# Fitting a nanobody to a RelE/StbE toxin

This site mixes greasy side chains with acidic and basic ones on a largely helical surface. A binder has to cover the nonpolar parts without stranding the charges away from water. The target is a RelE/StbE family addiction module toxin from Bifidobacteriaceae, and the binder is a nanobody.

Target sequence: MYEIDSHSREFDKDFKRLARYDRALARELVELIADELMPNGRVPDSYRPHVLDNPGGLYNGCMEFHLADDVLVLYYPPTPRDVIHLRVIRTHEELSTGRYSREWPTSQSE

Starting nanobody: EVQLVESGGGLVQPGGSLRLSCAASGFTFSKYDMAWYRQAPGKGRELVAGILPLNIADYADSVKGRFTISRDNAKNTLYLQMNSLRPEDTAVYYCAASRSLLATGESDWDYWGQGTLVTVSS

The two are predicted to dock like this:
């Protein structure tokens, strides 16, 4: 069973903003971590996990998976031995731009 | 059967420390929000500290910097480390559990312990 390290300040903020925006997705993530990451060190292929290949980038070499179409969860290392470090939960645009908002981004402001 | 059993309460002098424990059974501990509440004589229950799955913690303003909530998923145990205790911290302390992320009111918590008494007095 793998140890989950979620002490990252960014991950903490990202999870809280996801839970405010979409509690069901946040719950799905908690269950996925408990049922798949902790026992197996990986997520099912249906979440389209892949290793980021972006040399020089902040998240290069992280595993990325899709909790939803535009809800991306990153962890490190991509092939864990005993500890999984949760990094961020972001949209495609946030990862590409490096910009971060306090509330989960939507197509319309609310 | 779900059980939450608090321990570690007692009498302590002002400025002292105590560590409360809550042993949990009957549910998948790592999937639940956990919290400590307290109830002083003649008062309602108030939230002291909460901890989400993934060890994401938050605190009431009155205890921030003095109390630390933590959880050990391997031991199914919730903790409250209470430092720099004051007479106004005297209360029965309760452990609570819920699957409702970001539970905010007493009715949002699915399970409660029986409480452990903390008395801060000279």

Nothing here is measured: every structure and every effect on binding comes from a structure prediction model. A script picks changes and applies them to the best design so far, called the incumbent. Numbering is sequential along each chain and follows no antibody scheme. All changes are in the binder.

## Ser100Gln

The predicted effect of Ser100Gln on binding, judged against the starting nanobody, is neutral. This CDR3 serine only grazes target Arg27, and the longer glutamine merely brushes Arg23 and Arg27. The starting nanobody remains the incumbent.

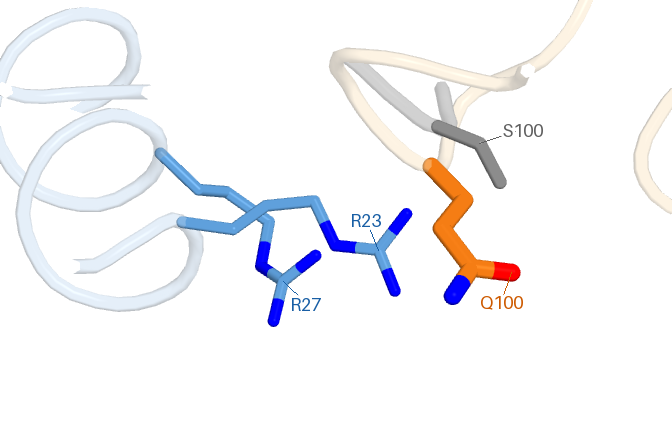
Ser100Gln beside target Arg23 and Arg27, with the old side chain gray, the new one orange and target residues blue. Each close-up shows one of several predicted models, with close polar atoms joined by dashes; some don't hold up in repeat predictions, and the text doesn't count them.

## Lys31Ser/Leu101Ala

Lys31Ser/Leu101Ala is expected to lower affinity for the target. Lys31, in CDR1, forms a salt bridge with target Asp35, while Leu101, in CDR3, rests against target Ala26 and Arg27. Shortening them plausibly removes both charge pairing and nonpolar contact, but the model cannot place this design reliably. Both changes are dropped.

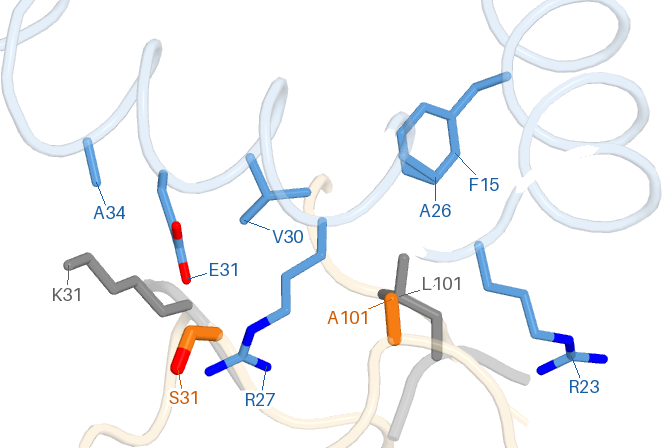
Lys31Ser/Leu101Ala with target Ala26, Arg27, Glu31 and Ala34.

## Pro53Leu/Arg99Tyr/Ser100Trp

Pro53Leu/Arg99Tyr/Ser100Trp versus the incumbent: predicted binding is far weaker. In the incumbent, Pro53 of CDR2 touches target Val30, and Arg99 of CDR3 pairs with target Glu31. The new design has no trustworthy bound structure, and no single change can be blamed. It is set aside.

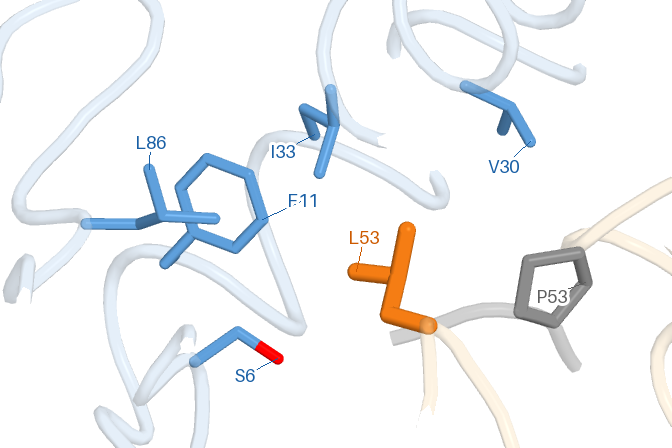
Pro53Leu with target Phe11, Val30 and Ile33.

## Ile56Leu/Leu101Phe/Leu102Asn

Our model suggests that Ile56Leu/Leu101Phe/Leu102Asn greatly hinders recognition of the target. Ile56, in CDR2, lies against target Asp12, Phe15 and Lys16, while the CDR3 leucines cover target Ala19, Ala26 and Arg27. Altered shape or added polarity could spoil that fit, though the new arrangement is too uncertain to tell. The incumbent stays.

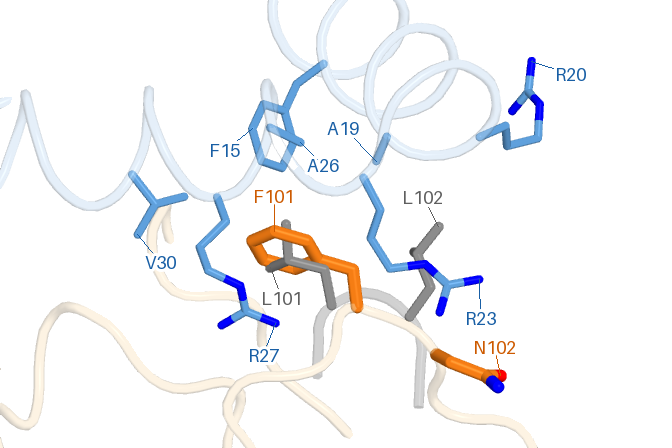
Leu101Phe/Leu102Asn with target Ala19, Arg23, Ala26 and Arg27.

## Pro53Gln/Ser100Gly/Leu101Asp

With Pro53Gln/Ser100Gly/Leu101Asp, the binder is predicted to bind far less avidly. Polar groups replace side chains that meet target Val30 and Ala26, and glycine may loosen CDR3. These are only possible causes, since the model settles on no clear binding mode. None of the changes is kept.

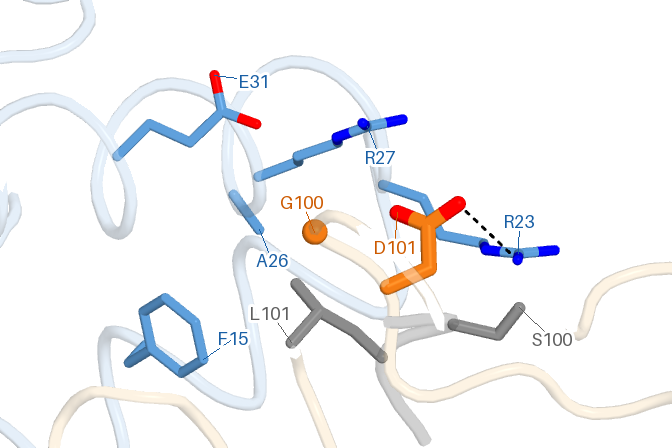
Ser100Gly/Leu101Asp with target Arg23, Ala26 and Arg27.

## Lys31Leu/Pro53Val

The computed effect of Lys31Leu/Pro53Val on binding is a reduction. Leucine cannot reproduce the lysine's salt bridge to target Asp35, and valine lacks the backbone constraint that proline supplies beside target Val30. Either could matter, but there is no dependable structure to inspect. The starting nanobody stands.

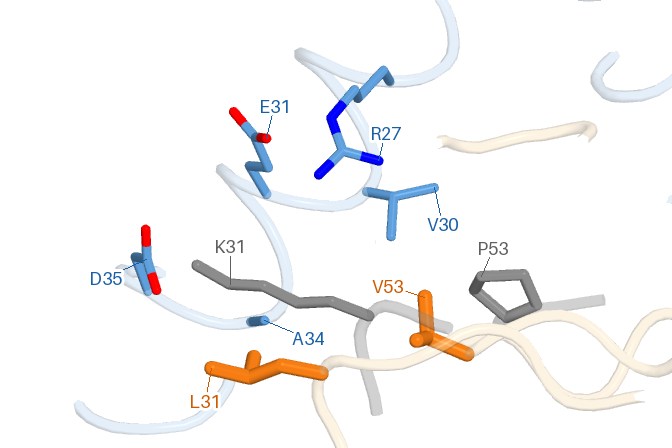
Lys31Leu/Pro53Val with target Val30, Glu31, Ala34 and Asp35.

## Ser30Met/Ile56Ser

Ser30Met/Ile56Ser is expected to raise affinity for the target. In CDR1, Ser30 hardly reaches target Ala34, whereas methionine lies across Ile33, Ala34 and Met38. In CDR2, Ser56 gives up contact with target Phe15 but hydrogen bonds to Asp12 and Lys16. Neighboring binder Asn55 also meets target His7.

Both swaps look chemically apt, with a greasy chain on a nonpolar patch and a hydroxyl between charges, but their contributions cannot be separated. This design becomes the incumbent.

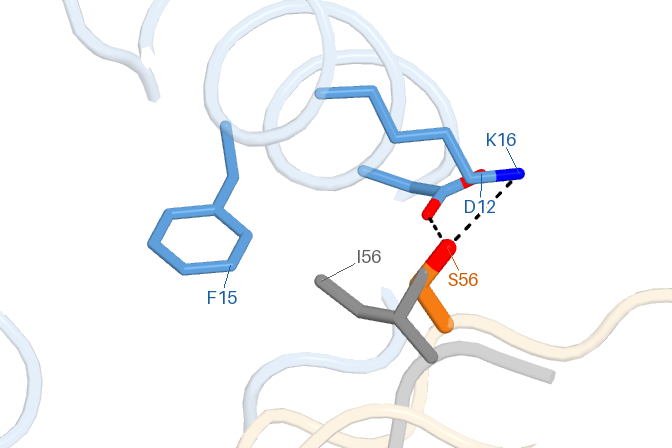
Ile56Ser with target Asp12, Phe15 and Lys16.

## Leu54Ile

Leu54Ile versus the incumbent: predicted binding is about equivalent. This CDR2 residue keeps its backbone hydrogen bond to target Ser6 and its contact with Phe11 and Phe15, while losing packing against Ser6 and Ile33. Covering the aromatic rings may be enough to hold level. Leucine stays.

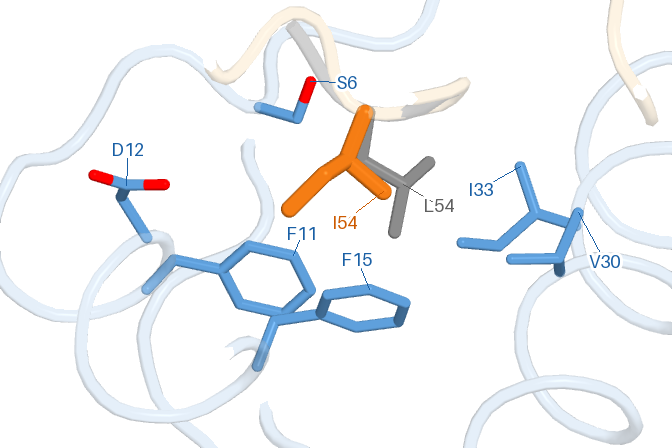
Leu54Ile with target Ser6, Phe11, Phe15 and Ile33.

## Arg99Tyr

Our model suggests that Arg99Tyr enhances recognition of the target. Arginine forms a salt bridge with target Glu31 but sits near the likewise positive Arg27. Tyrosine hydrogen bonds to Glu31, leans on Arg27 and preserves the backbone hydrogen bond to it, probably relieving repulsion while keeping a polar partner.

The change is carried forward. Its earlier appearance, with Pro53Leu/Ser100Trp on the starting nanobody, shows how a losing combination can contain a useful change.

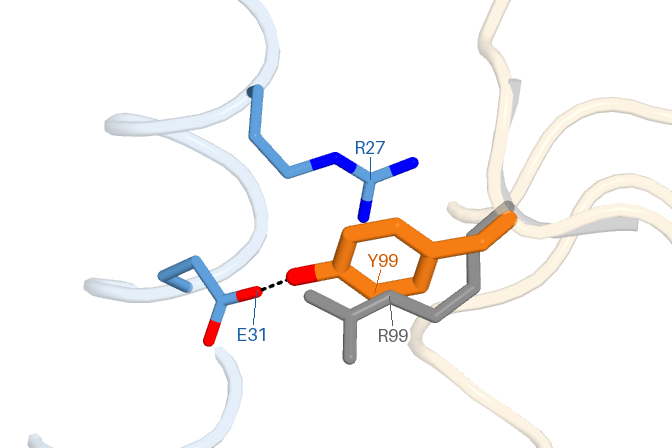
Arg99Tyr with target Arg27 and Glu31.

## Leu54Gly/Asn55Gly

With Leu54Gly/Asn55Gly, the modelled binder may well bind less avidly. Gly54 retains the backbone hydrogen bond to target Ser6 but loses leucine's contact with Phe11, Phe15, Val30 and Ile33. Gly55 lets go of target Ser6 and His7. Uncovering the hydrophobic patch is a likely cost, and the pair is discarded.

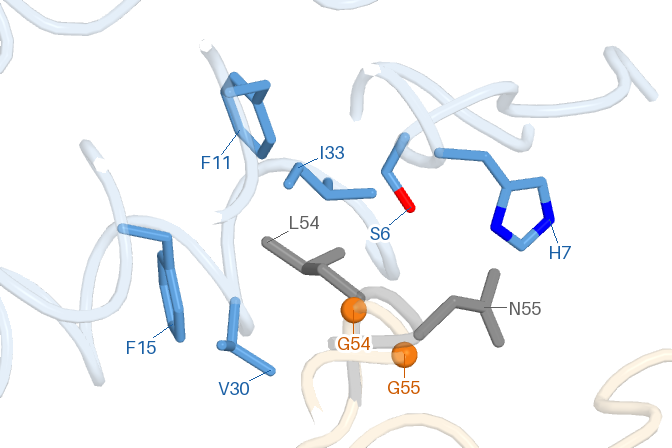
Leu54Gly/Asn55Gly with target Ser6, His7, Phe11 and Phe15.

## Leu101Glu

Judged against the incumbent, the effect of Leu101Glu is a reduction in predicted binding. Leucine nestles against target Arg23, Ala26 and Arg27, but glutamate only skims the arginines and forms no salt bridge. Despite the positive charges nearby, this spot seems to prefer a nonpolar side chain. Leucine is retained.

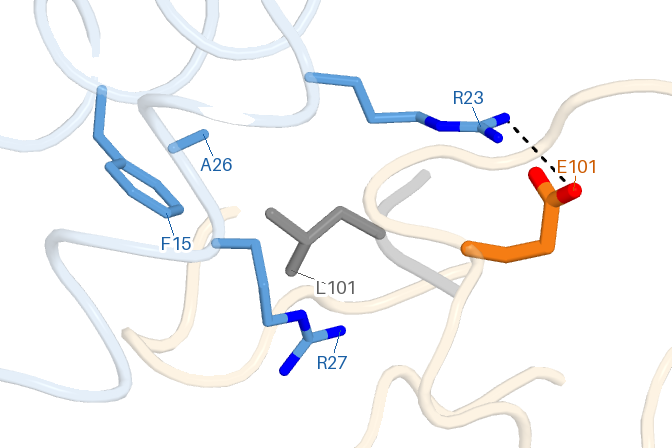
Leu101Glu with target Phe15, Arg23, Ala26 and Arg27.

## Ser100Arg

Ser100Arg is expected to raise affinity for the target. In the incumbent, serine hydrogen bonds to target Arg23. Arginine instead packs against that residue, bringing like charges together. Arginines can stack, so the added contact may outweigh the repulsion, but the contacts do not clearly explain the gain. Arg100 joins the incumbent.

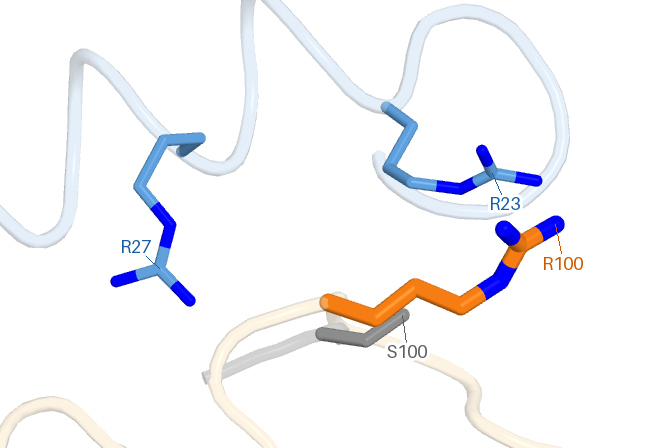
Ser100Arg with target Arg23 and Arg27.

## Lys31Asn/Leu101Phe

Lys31Asn/Leu101Phe versus the incumbent: computed binding is far weaker. Lys31 now bridges to target Glu31 and Asp35, which neutral asparagine cannot match. Phenylalanine may fit poorly in leucine's place among target Phe15, Arg23, Ala26 and Arg27. Without a reliable complex, both explanations remain guesses, and neither change is kept.

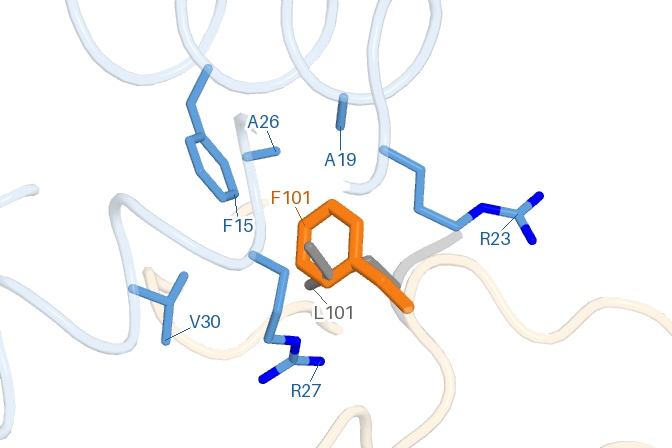
Leu101Phe with target Phe15, Arg23, Ala26 and Arg27.

## Leu54Phe/Asn55Gly/Trp109Tyr

Our model suggests that Leu54Phe/Asn55Gly/Trp109Tyr enhances recognition of the target. Phe54 loses the backbone hydrogen bond to target Ser6, but keeps Phe11, Phe15 and Ile33 covered and extends its packing to Ser6, Val30 and Leu86. Gly55 gives up target His7, and CDR3 position 109 makes no lasting contact before or after.

Elsewhere, binder Met30 trades target Met38 for Ile33, binder Pro53 leaves target Val30, and binder Leu101 gains a backbone hydrogen bond to target Arg23. Fuller coverage by the ring is a plausible source of the gain, though no design isolates it. All three changes are carried forward.

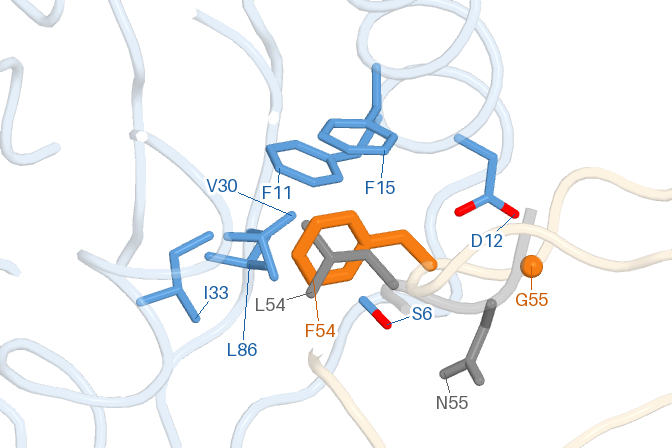
Leu54Phe/Asn55Gly with target Phe11, Phe15, Val30, Ile33 and Leu86.

## Phe54Ala/Tyr99Gln

With Phe54Ala/Tyr99Gln, the binder is predicted to bind far less avidly. Ala54 still touches target Phe11 and Phe15 but no longer reaches Val30, Ile33 or Leu86. Gln99 keeps only the backbone hydrogen bond to target Arg27, losing the packing there and the bond to Glu31. Both losses may contribute, and the aromatic residues stay.

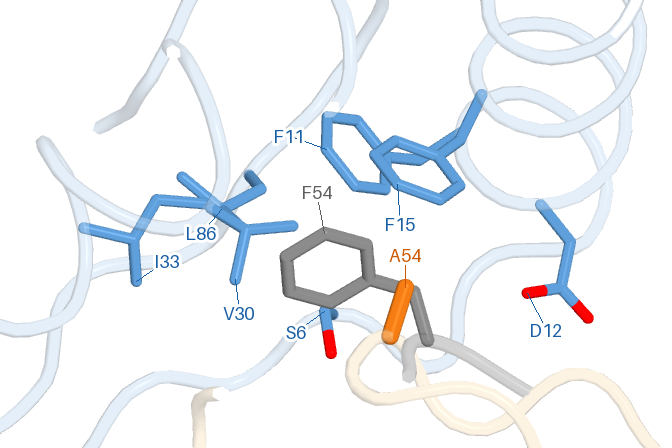
Phe54Ala with target Phe11, Phe15, Val30, Ile33 and Leu86.

## Asp58Glu

The predicted effect of Asp58Glu on binding is neutral. Either acid at this CDR2 position forms a salt bridge with target Lys16, whose flexible side chain presumably accommodates the extra length. The incumbent keeps aspartate.

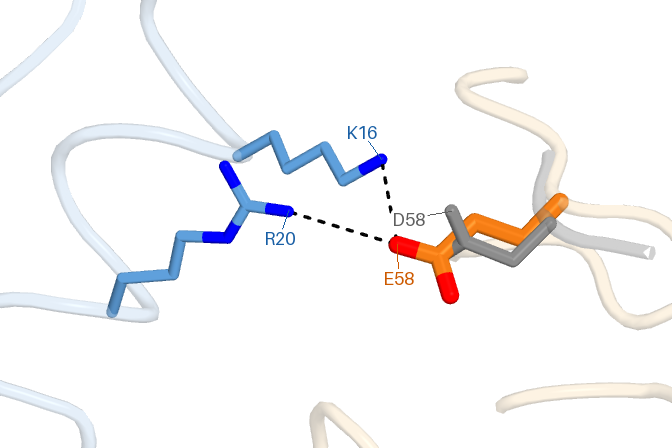
Asp58Glu with target Lys16 and Arg20.

## Tyr99Trp/Leu101Asn

Tyr99Trp/Leu101Asn is expected to lower affinity sharply. Tryptophan lies against target Arg27 and Glu31 but loses tyrosine's hydrogen bond to the latter. Asn101 hydrogen bonds to the backbone of target Arg27, yet forfeits leucine's packing with Phe15, Ala26 and Arg27. The new bond apparently cannot repay these losses, and the incumbent stands.

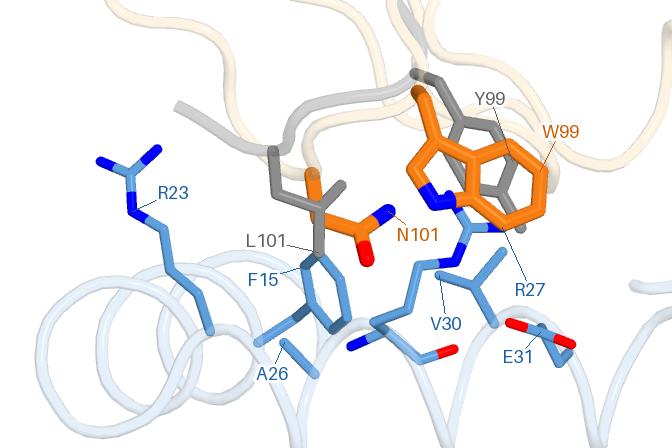
Tyr99Trp/Leu101Asn with target Phe15, Ala26, Arg27 and Glu31.

## Leu52Glu

Leu52Glu versus the incumbent: modelled binding is far weaker. This CDR2 leucine rests on target Lys16, whereas glutamate only grazes Phe15 and Lys16 and makes no salt bridge. It probably sacrifices packing while leaving a charge poorly paired at the interface. Leucine stays.

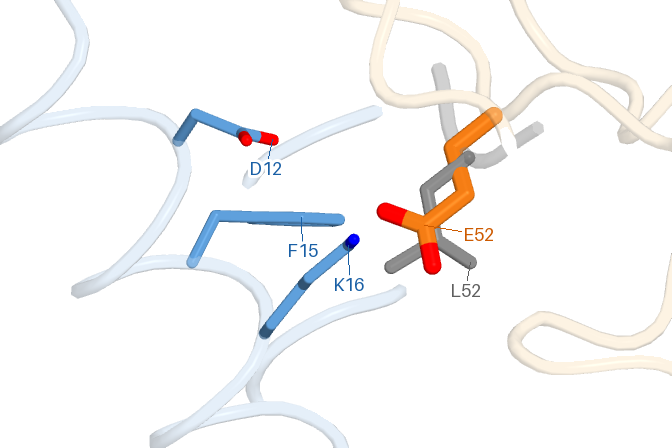
Leu52Glu with target Asp12, Phe15 and Lys16.

## Asp58Tyr

With Asp58Tyr, the modelled binder may well bind less avidly. The salt bridge to target Lys16 disappears, and tyrosine finds no stable partner. Binder Met30 and Leu101 also slip from target Ile33 and Phe15, respectively. Since glutamate is tolerated here, negative charge seems to be what counts. The change is dropped.

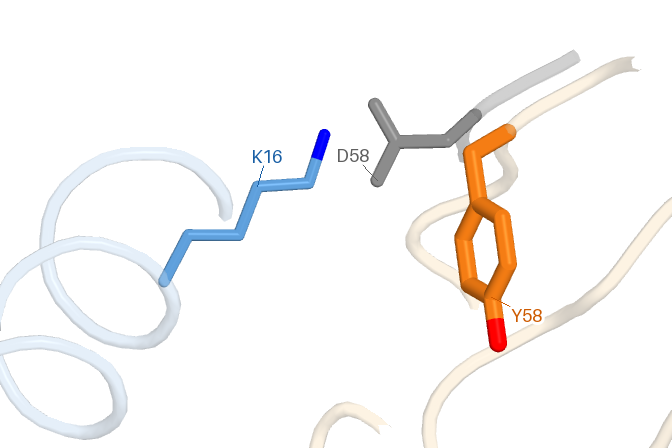
Asp58Tyr with target Lys16.

## What this target wants

The best design overall carries Ser30Met/Leu54Phe/Asn55Gly/Ile56Ser/Arg99Tyr/Ser100Arg/Trp109Tyr. It is predicted to bind far better than the starting nanobody, with a confidently modelled interface.

Final sequence: EVQLVESGGGLVQPGGSLRLSCAASGFTFMKYDMAWYRQAPGKGRELVAGILPFGSADYADSVKGRFTISRDNAKNTLYLQMNSLRPEDTAVYYCAASYRLLATGESDYDYWGQGTLVTVSS

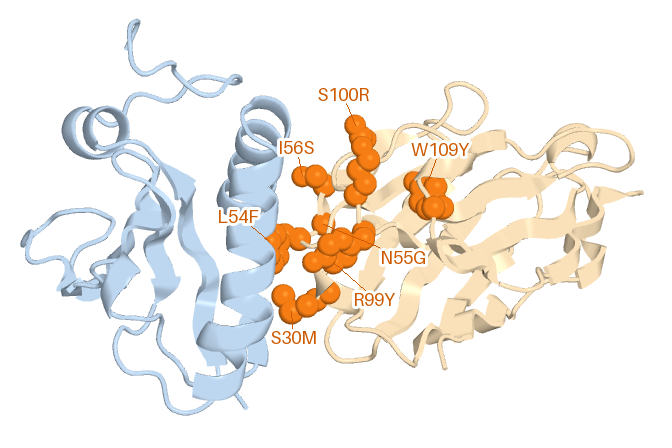
The final complex, with the target pale blue, the binder pale orange and side chains that differ from the start as orange spheres.

The predictions favor a large hydrophobic side chain at binder position 54, where phenylalanine covers target Phe11, Phe15, Val30, Ile33 and Leu86. They also favor leucine at 101, against target Phe15, Ala26 and Arg27, and at 52, against target Lys16. Binder Met30 adds nonpolar contact, although its benefit is seen only together with Ser56.

Around this packing, they favor tyrosine at 99 for target Arg27 and Glu31, an acid at 58 for target Lys16 and, less explicably, arginine at 100 beside target Arg23. Binder Lys31, paired with target Glu31 and Asp35, looks worth keeping, though it is never changed alone.

They disfavor removing the acid at 58, and designs that shrink position 54 or replace Leu101 all fare worse. Glutamate at 52 or 101 is also best avoided: a basic target residue is close by, but in these models it serves as a surface to pack against, and no salt bridge forms.